The target is the Hemo-degrading protein from Selenomonadales, possibly a single domain of it.

Target sequence: MDNITLALAKKIADYAEATVAGEYGRKPFSVAVCDKDGFLVLFHKLDGAKLLTISLTPNKAYTAARMGVSTADFLRRLQQENLNIAYFADDKFVAMPGGVPVYNDKQQVIGAVGIGGLKEDGEVAAKVAAAVVHL

Starting nanobody, numbered sequentially rather than by an antibody scheme: QVQLQESGGGLVQAGGSLRLSCAASGRTFGIVPMGWFRQAPGTEREFVAAILWFPRNTYYADSVKGRFTISIDKAKNTVYLQMNSLKPEDTAVYYCAARVVSDSTNTYQYWGQGTQVTVSS

Structure prediction before any mutation:
């Protein structure tokens, strides 16, 4: 697979909901899945998820796909190199943890997942992205 | 530019173990997969194992599953290949490789010079 499909994006979203319900206390959150170019494929806002997550969560997925690294790693780079995110000239870029690229079995980026509204956004996103090869 | 330096190759008897190391230096932001390939004389270079820098997924060729383990030490920018239960057919030059994610590349861009592994009967 060289690009995320809607069918796979639905499985990713279902897995994220099951993971949060089972391991993180059934908290409301949002999940976004984009393709390898950063175009949104799927967005689920669970009932009770905060309004902030409507823009932030898709932007985490977008940033991860476009940068090819997690938004947690992007944040670390900005801090370590003393960079302003505005220098990247993309208003959709965000550096909040919770965006992680999704890879195929040849270690190629095929899209990204974003998780928003949890203290554990980064941990959940990483766990979901790591599980995709088994879905 | 990323520079890759392998170490840990050598001569080992069949059934033995060996640990390869690959240290990455230079501009390492954006490295995502690092991995190992090998080439025996008269053959094409073949995939052995890879690890994602994050989220740490691992990948193995079928011929090495259960015998080889890839791991990473983030503090040292180093990837390891633990090779157990070695067989004569594992004899090859082992190359470390890395891909820096860009908008259009799907290939490993950076390669080490290789380290020889020889497994004797």
């Amino acid at each position: 697979m060289d690009n995320i499909t809607l069918a796979l994006a639905k499985k990713i979203a279902d897995y994220a909901e099951a993971t949060v319900a089972g391991e993180y206390g059934r908290k409301p959150f949002s999940v976004a899945v984009c393709d390898k170019d950063g175009f949104l494929v799927l967005f689920h806002k669970l009932d009770g998820a905060k309004l902030l997550t409507i823009s932030l969560t898709p932007n985490k997925a977008y940033t991860a796909a476009r940068m090819g690294v997690s938004t947690a790693d992007f944040l670390r780079r900005l801090q370590q190199e003393n960079l302003n995110i505005a220098y990247f000239a993309d208003d959709k870029f965000v550096a909040m943890p919770g965006g992680v690229p999704v890879y195929n079995d040849k270690q190629q980026v095929i899209g990204a997942v974003g998780i928003g509204g949890l203290k554990e956004d980064g941990e959940v996103a990483a766990k979901v992205a790591a599980a995709v090869v088994h879905l | 530019q990323v520079q890759l330096q392998e170490s840990g190759g050598g001569l080992v008897q069949a059934g033995g173990s060996l640990r390869l190391s690959c240290a990455a230096s230079g501009r390492t932001f954006g490295i995502v997969p690092m991995g190992w390939f090998r080439q025996a004389p008269g053959t094409e270079r073949e995939f052995v194992a890879a690890i994602l820098w994050f989220p740490r997924n691992t990948y193995y060729a079928d011929s090495v599953k259960g015998r080889f383990t890839i791991s990473i030490d983030k503090a040292k920018n180093t990837v390891y290949l633990q090779m157990n239960s070695l067989k004569p057919e594992d004899t090859a030059v082992y190359y470390c490789a890395a891909r820096v994610v860009s908008d259009s590349t799907n290939t490993y861009q950076y390669w080490g010079q290789g380290t020889q592994v020889t497994v004797s009967s």

All structures and outcomes here are computed, not measured, and real binding may differ.

Next to the starting design, the first running best, the L52I/R99K mutant is predicted to bind the target far worse. It has no reliable binding position. In the starting binder, L52 in CDR2 rests against target Y103 and Q107, and R99 in CDR3 hydrogen-bonds to the Q107 backbone. Lysine keeps arginine's charge but is shorter and lacks its broad hydrogen-bonding tip, which may matter here. Like any mutant that fares worse, it is set aside.

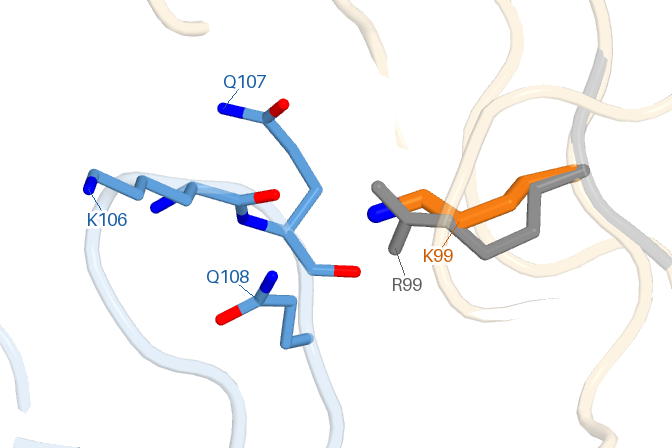
R99K overlaid on the earlier pose near target K106, Q107 and Q108, with the old side chain gray, the new one orange and the target blue. Only one of the repeated predictions is pictured each time, with dashes for its possible hydrogen bonds; a bond that most other predictions lack is treated as absent in the text.

If F29Y, G30P, R99N and V101L are made, the binder is expected to bind much more weakly. Its placement becomes uncertain. Before the edits, binder F29 in CDR1 lies against target V69 and R77, G30 grazes V69, and V101 in CDR3 meets G68. Proline restricts a backbone that glycine leaves free, and asparagine may not reach R99's partner, but neither can be singled out.

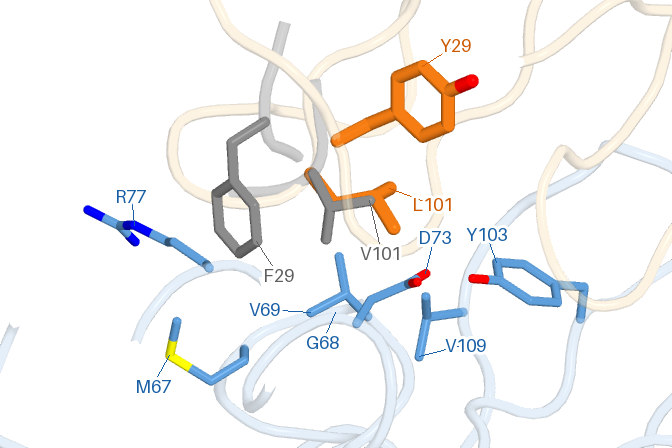
V101L and F29Y overlaid on the earlier pose near target G68, V69 and R77.

In the R27S/N57I/Y59F/R99P mutant, the modelled interaction is greatly weakened. No dependable pose emerges. Serine removes a binder charge close to the like-charged target R77, which might seem helpful. However, isoleucine cannot reproduce the hydrogen bond from N57 in CDR2 to the target A130 backbone, nor proline the bond from R99. Binder Y59, which lies against target D105 and Q107, also loses its hydroxyl.

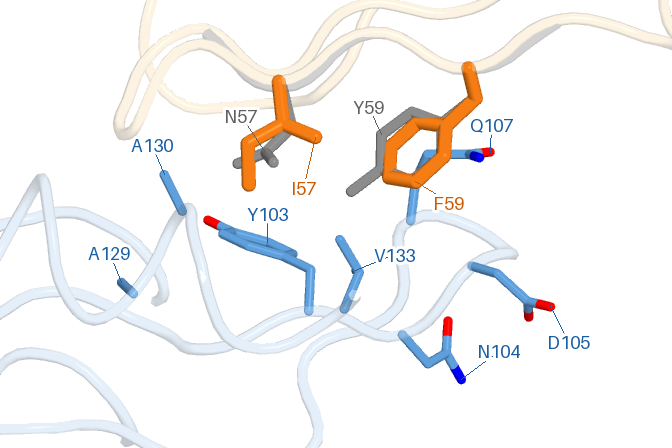
Y59F and N57I overlaid on the earlier pose near target D105, Q107 and A130.

Next to the running best, the F29L/Y59N/R99M/Y108G mutant is predicted to bind far worse. It cannot be placed with confidence. The binder gives up three aromatic rings, and Y59, R99 and Y108 all contact target Q107, the last two through hydrogen bonds. Stripping away so many of that glutamine's partners is a plausible cause.

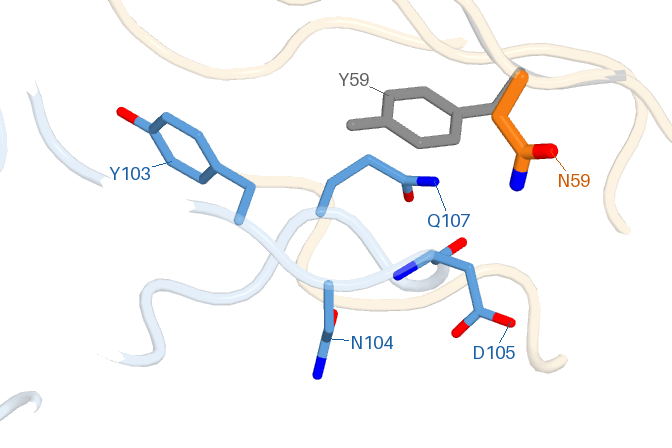
Y59N overlaid on the earlier pose near target Y103, D105 and Q107.

If N57K and Y108V are made, predicted binding falls sharply. The pose is again unresolved. Long, charged lysine may suit the small target A130 poorly, and valine has no polar group to replace the bond from binder Y108 to target Q107.

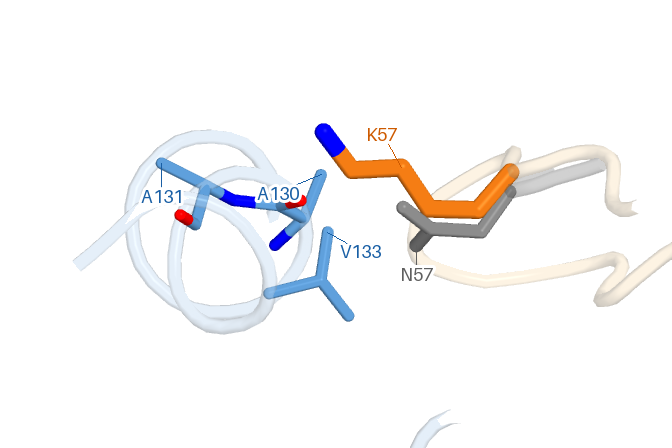
N57K overlaid on the earlier pose near target A130, A131 and V133.

In the N57S/R99G mutant, the computed interaction is much weaker. No clear binding mode remains. Serine is polar but shorter than asparagine, and glycine has no side chain, so the binder may lose its bonds to the target backbone at both A130 and Q107.

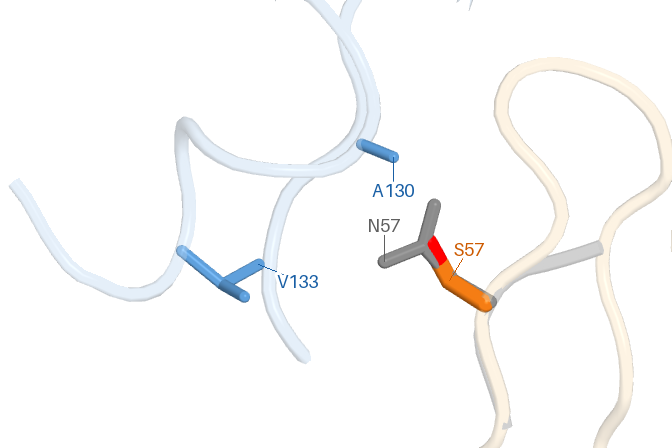
N57S overlaid on the earlier pose near target A130 and V133.

Next to the running best, the P33S/L52I/F54S mutant is predicted to bind far better. In CDR1, binder P33 only rests against target Q107, whereas the hydroxyl-bearing S33 hydrogen-bonds to it. I52 keeps leucine's contacts with target Y103 and Q107. In CDR2, F54 presses against target S70, V100 and A126, while S54 only skims the area.

Binder F29 gains contact with target E81, and binder A50, V101 and N106 lose their close contacts with target Q107, G68 and Q108, respectively. The new bond may help, and removing a bulky ring may let the binder settle differently, but the effects are not separated. All three edits are carried forward.

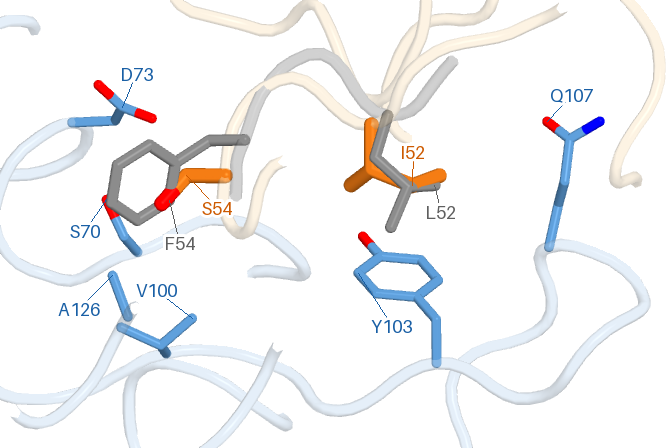
F54S and L52I near target S70, V100, Y103, Q107 and A126.

If F29Y and G30S are made, the binder is expected to bind better. Binder F29 touches R77 and E81 on a target helix. Y29 keeps both, extends to R76 and Q80, and hydrogen-bonds to E81. Tyrosine seems well suited here, offering a ring for the long side chains and a hydroxyl for the carboxylate. Binder position 30 has no steady contact before or after, and N57 fits less closely against target A130. Both edits join the running best.

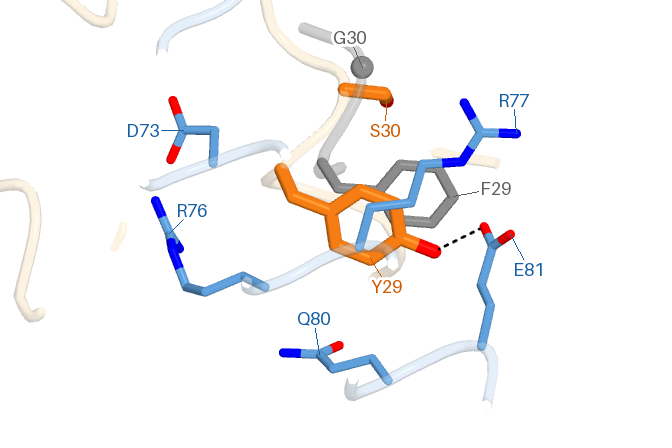
F29Y and G30S near target R76, R77, Q80 and E81.

In the Y29F/P55V mutant, the modelled interaction is weakened. Without its hydroxyl, binder residue 29 loses the bond to target E81 and the contact with R76. In CDR2, V55 retains proline's contacts with target Y103, A129 and A130 but not V100. A salt bridge from binder framework residue K74 to target D73 also disappears. The result supports a role for the hydroxyl, though valine may share the blame.

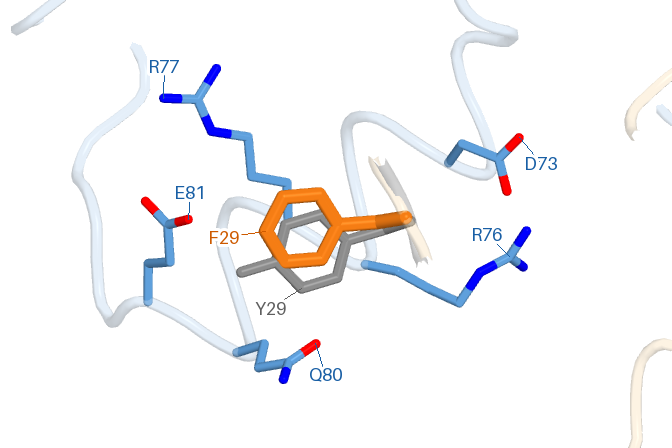
Y29F near target R76, R77, Q80 and E81.

Next to the running best, the Y29F/S54F/R56G/N57K mutant is predicted to bind far worse. Its position on the target is uncertain. The edits remove the binder groups that bond to target E81 and A130 and restore the bulky ring at 54, any of which could hurt. Binder R56 has no steady target contact to lose.

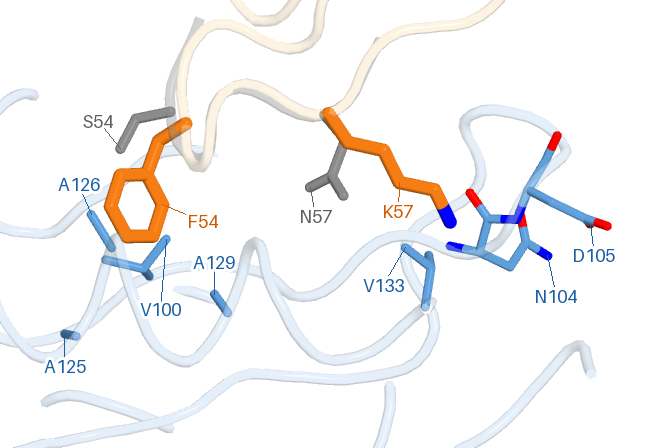
S54F and N57K overlaid on the earlier pose near target V100, A126 and A129.

If M34I, V100L, V101A and S102L are made, predicted binding improves. In CDR3, binder S102 has no steady contact, whereas L102 settles against target M67, a natural hydrophobic partner for leucine. Binder A101 brushes target M67 and V69, as valine does, and also G68. Binder positions 34 and 100 make no lasting target contact before or after. The leucine at 102 is the most visible explanation, although it is not tested alone. All four edits are kept.

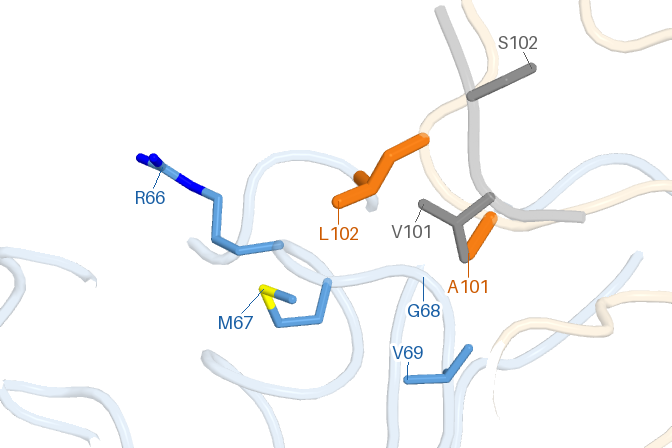
V101A and S102L near target R66, M67, G68 and V69.

In the Y29F/N57V/R99K mutant, the computed interaction is weaker. Binder F29 loses the E81 bond and the contacts with target D73 and R76. V57 still lies against target A130 but no longer bonds to its backbone. R99 in the running best bonds to both the backbone and side chain of target Q107, which K99 only grazes. Similar size or charge appears to be a poor substitute for these hydrogen bonds.

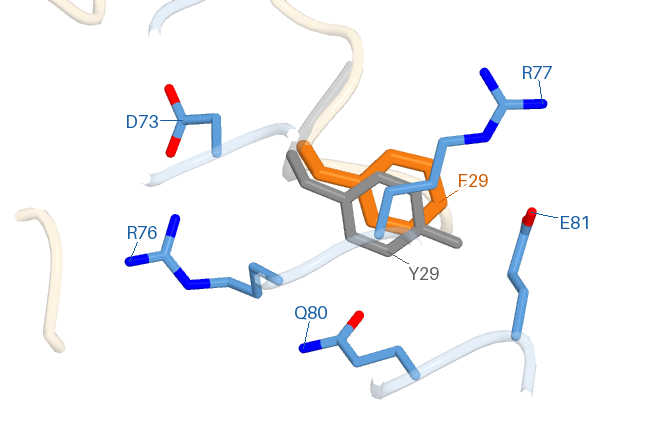
Y29F near target D73, R76, R77 and E81.

Next to the running best, the P55R/N57Y/Y59T/R99A mutant is predicted to bind far worse. No trustworthy pose is found. Binder P55 sits among target V100, Y103, A126, A129 and A130, a largely nonpolar patch that probably accommodates arginine badly. Tyrosine adds bulk at 57, while the edits at 59 and 99 remove side chains that bond to target N104 and Q107.

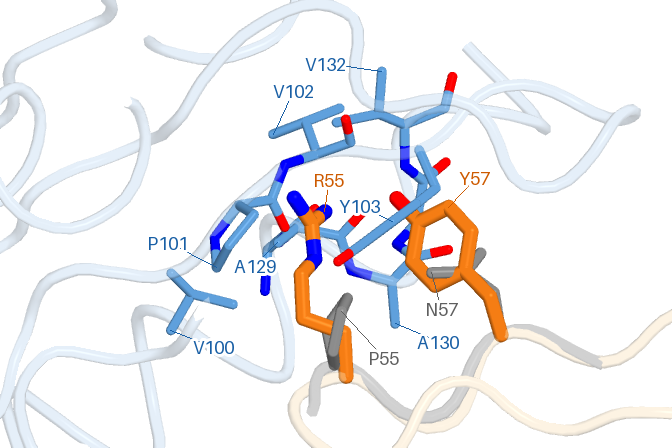
P55R and N57Y overlaid on the earlier pose near target V100, Y103, A129 and A130.

If Y59Q and R99K are made, the binder is expected to bind less well. Binder Y59 bonds to the target N104 backbone and lies against D105 and Q107. Q59 loses the bond and only brushes the other two, while K99 again makes scant contact with Q107. Both replacements are polar, so this target loop seems to demand the right shape and reach as well.

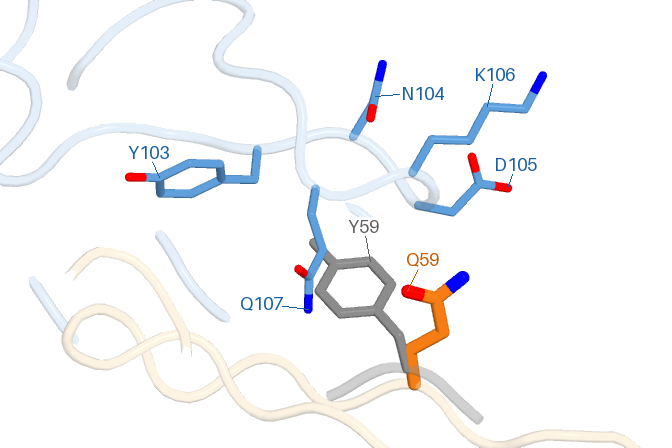
Y59Q near target N104, D105 and Q107.

In the V32I/Y108L mutant, the modelled interaction is weakened. Binder I32 in CDR1 meets target Y103 just as valine does, but L108 loses tyrosine's bond to Q107 and makes no steady contact. The binder also loses the bond from S33 to Q107 and the contact between L102 and M67. Binder S104 gains contact with target R66, including a backbone-to-backbone hydrogen bond, but this apparently does not compensate.

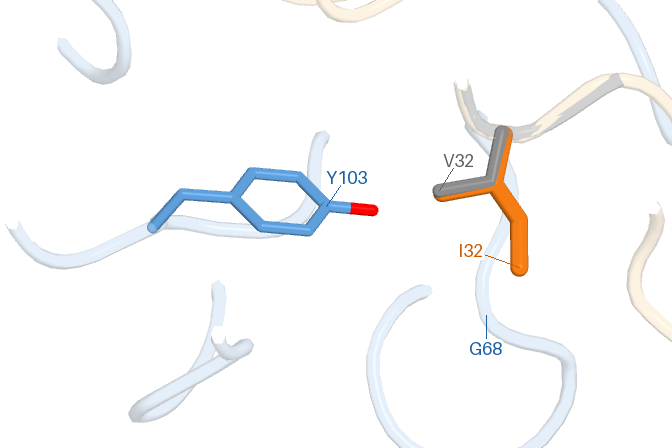
V32I near target G68 and Y103.

Next to the running best, the Y29D/P55I/Y108F mutant is predicted to bind far worse. It has no well-defined placement. Aspartate would replace the binder's ring with a negative charge near target D73 and E81. Isoleucine changes the shape presented to the nonpolar patch, and phenylalanine lacks the hydroxyl for bonding to target Q107.

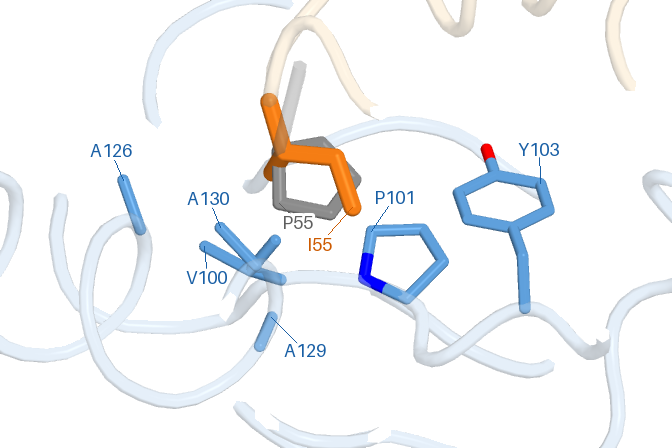
P55I near target V100, Y103, A129 and A130.

If S33G, A50I and N57D are made, expected binding drops steeply. The pose cannot be established. Glycine removes the serine that bonds to target Q107, and isoleucine may crowd that residue, which binder A50 in CDR2 just brushes. Aspartate resembles asparagine in shape but cannot donate a side-chain hydrogen bond, which the target A130 backbone may require.

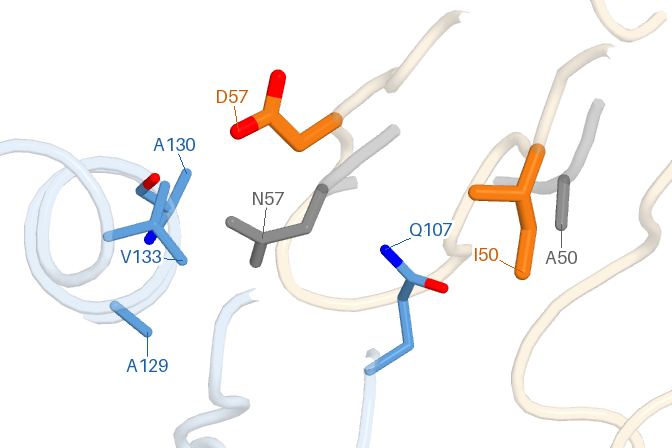
N57D and A50I near target Q107, A130 and V133.

In the S54M/P55H/N57S/R99E mutant, the computed interaction is greatly weakened. No convincing pose is obtained. Methionine and histidine enlarge the binder's CDR2 where it faces target V100 and Y103, serine shortens the side chain bonding to A130, and glutamate reverses the charge beside Q107. Several of these changes may contribute.

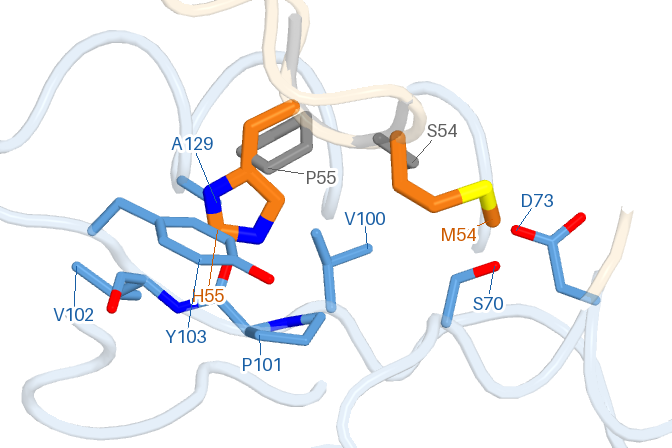
P55H and S54M overlaid on the earlier pose near target S70, V100, Y103 and A129.

The best design overall carries F29Y, G30S, P33S, M34I, L52I, F54S, V100L, V101A and S102L. It has a confidently modelled interface and is predicted to bind far better than the start.

Final nanobody: QVQLQESGGGLVQAGGSLRLSCAASGRTYSIVSIGWFRQAPGTEREFVAAIIWSPRNTYYADSVKGRFTISIDKAKNTVYLQMNSLKPEDTAVYYCAARLALDSTNTYQYWGQGTQVTVSS

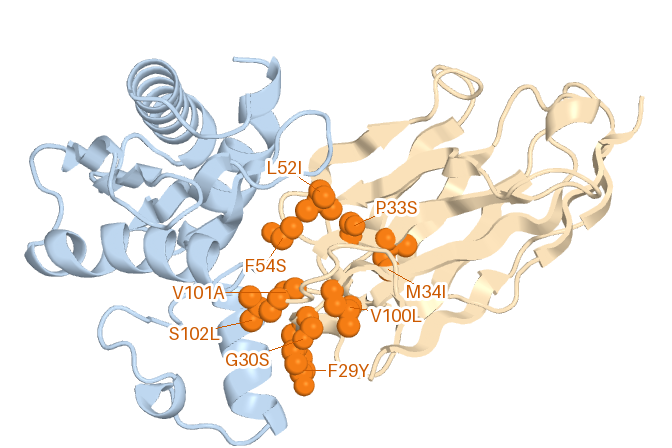
The whole final complex, with the target pale blue, the binder pale orange and side chains that differ from the start as orange spheres.

For this target, the predictions favor surrounding Q107 with hydrogen-bonding partners: serine at binder position 33, arginine at 99 and tyrosine at 108. Binder Y59 covers the same loop and bonds to the N104 backbone, while N57 bonds to the backbone of target A130. Against the charged target helix, they favor tyrosine at 29 for its broad contact and its bond to E81, accompanied by salt bridges from binder R27 to E81 and K74 to D73.

The nonpolar contacts appear to suit compact or aliphatic side chains: binder P55 among target V100, Y103 and the nearby alanines, V32 and I52 against Y103, and L102 against M67. A small serine is preferred at binder position 54. The predictions argue against bulky residues at 54, 55 and 57, and against even conservative replacements for Y29, N57, Y59, R99 and Y108. Because every mutant combines edits, these preferences are firmer as a set than at any single position.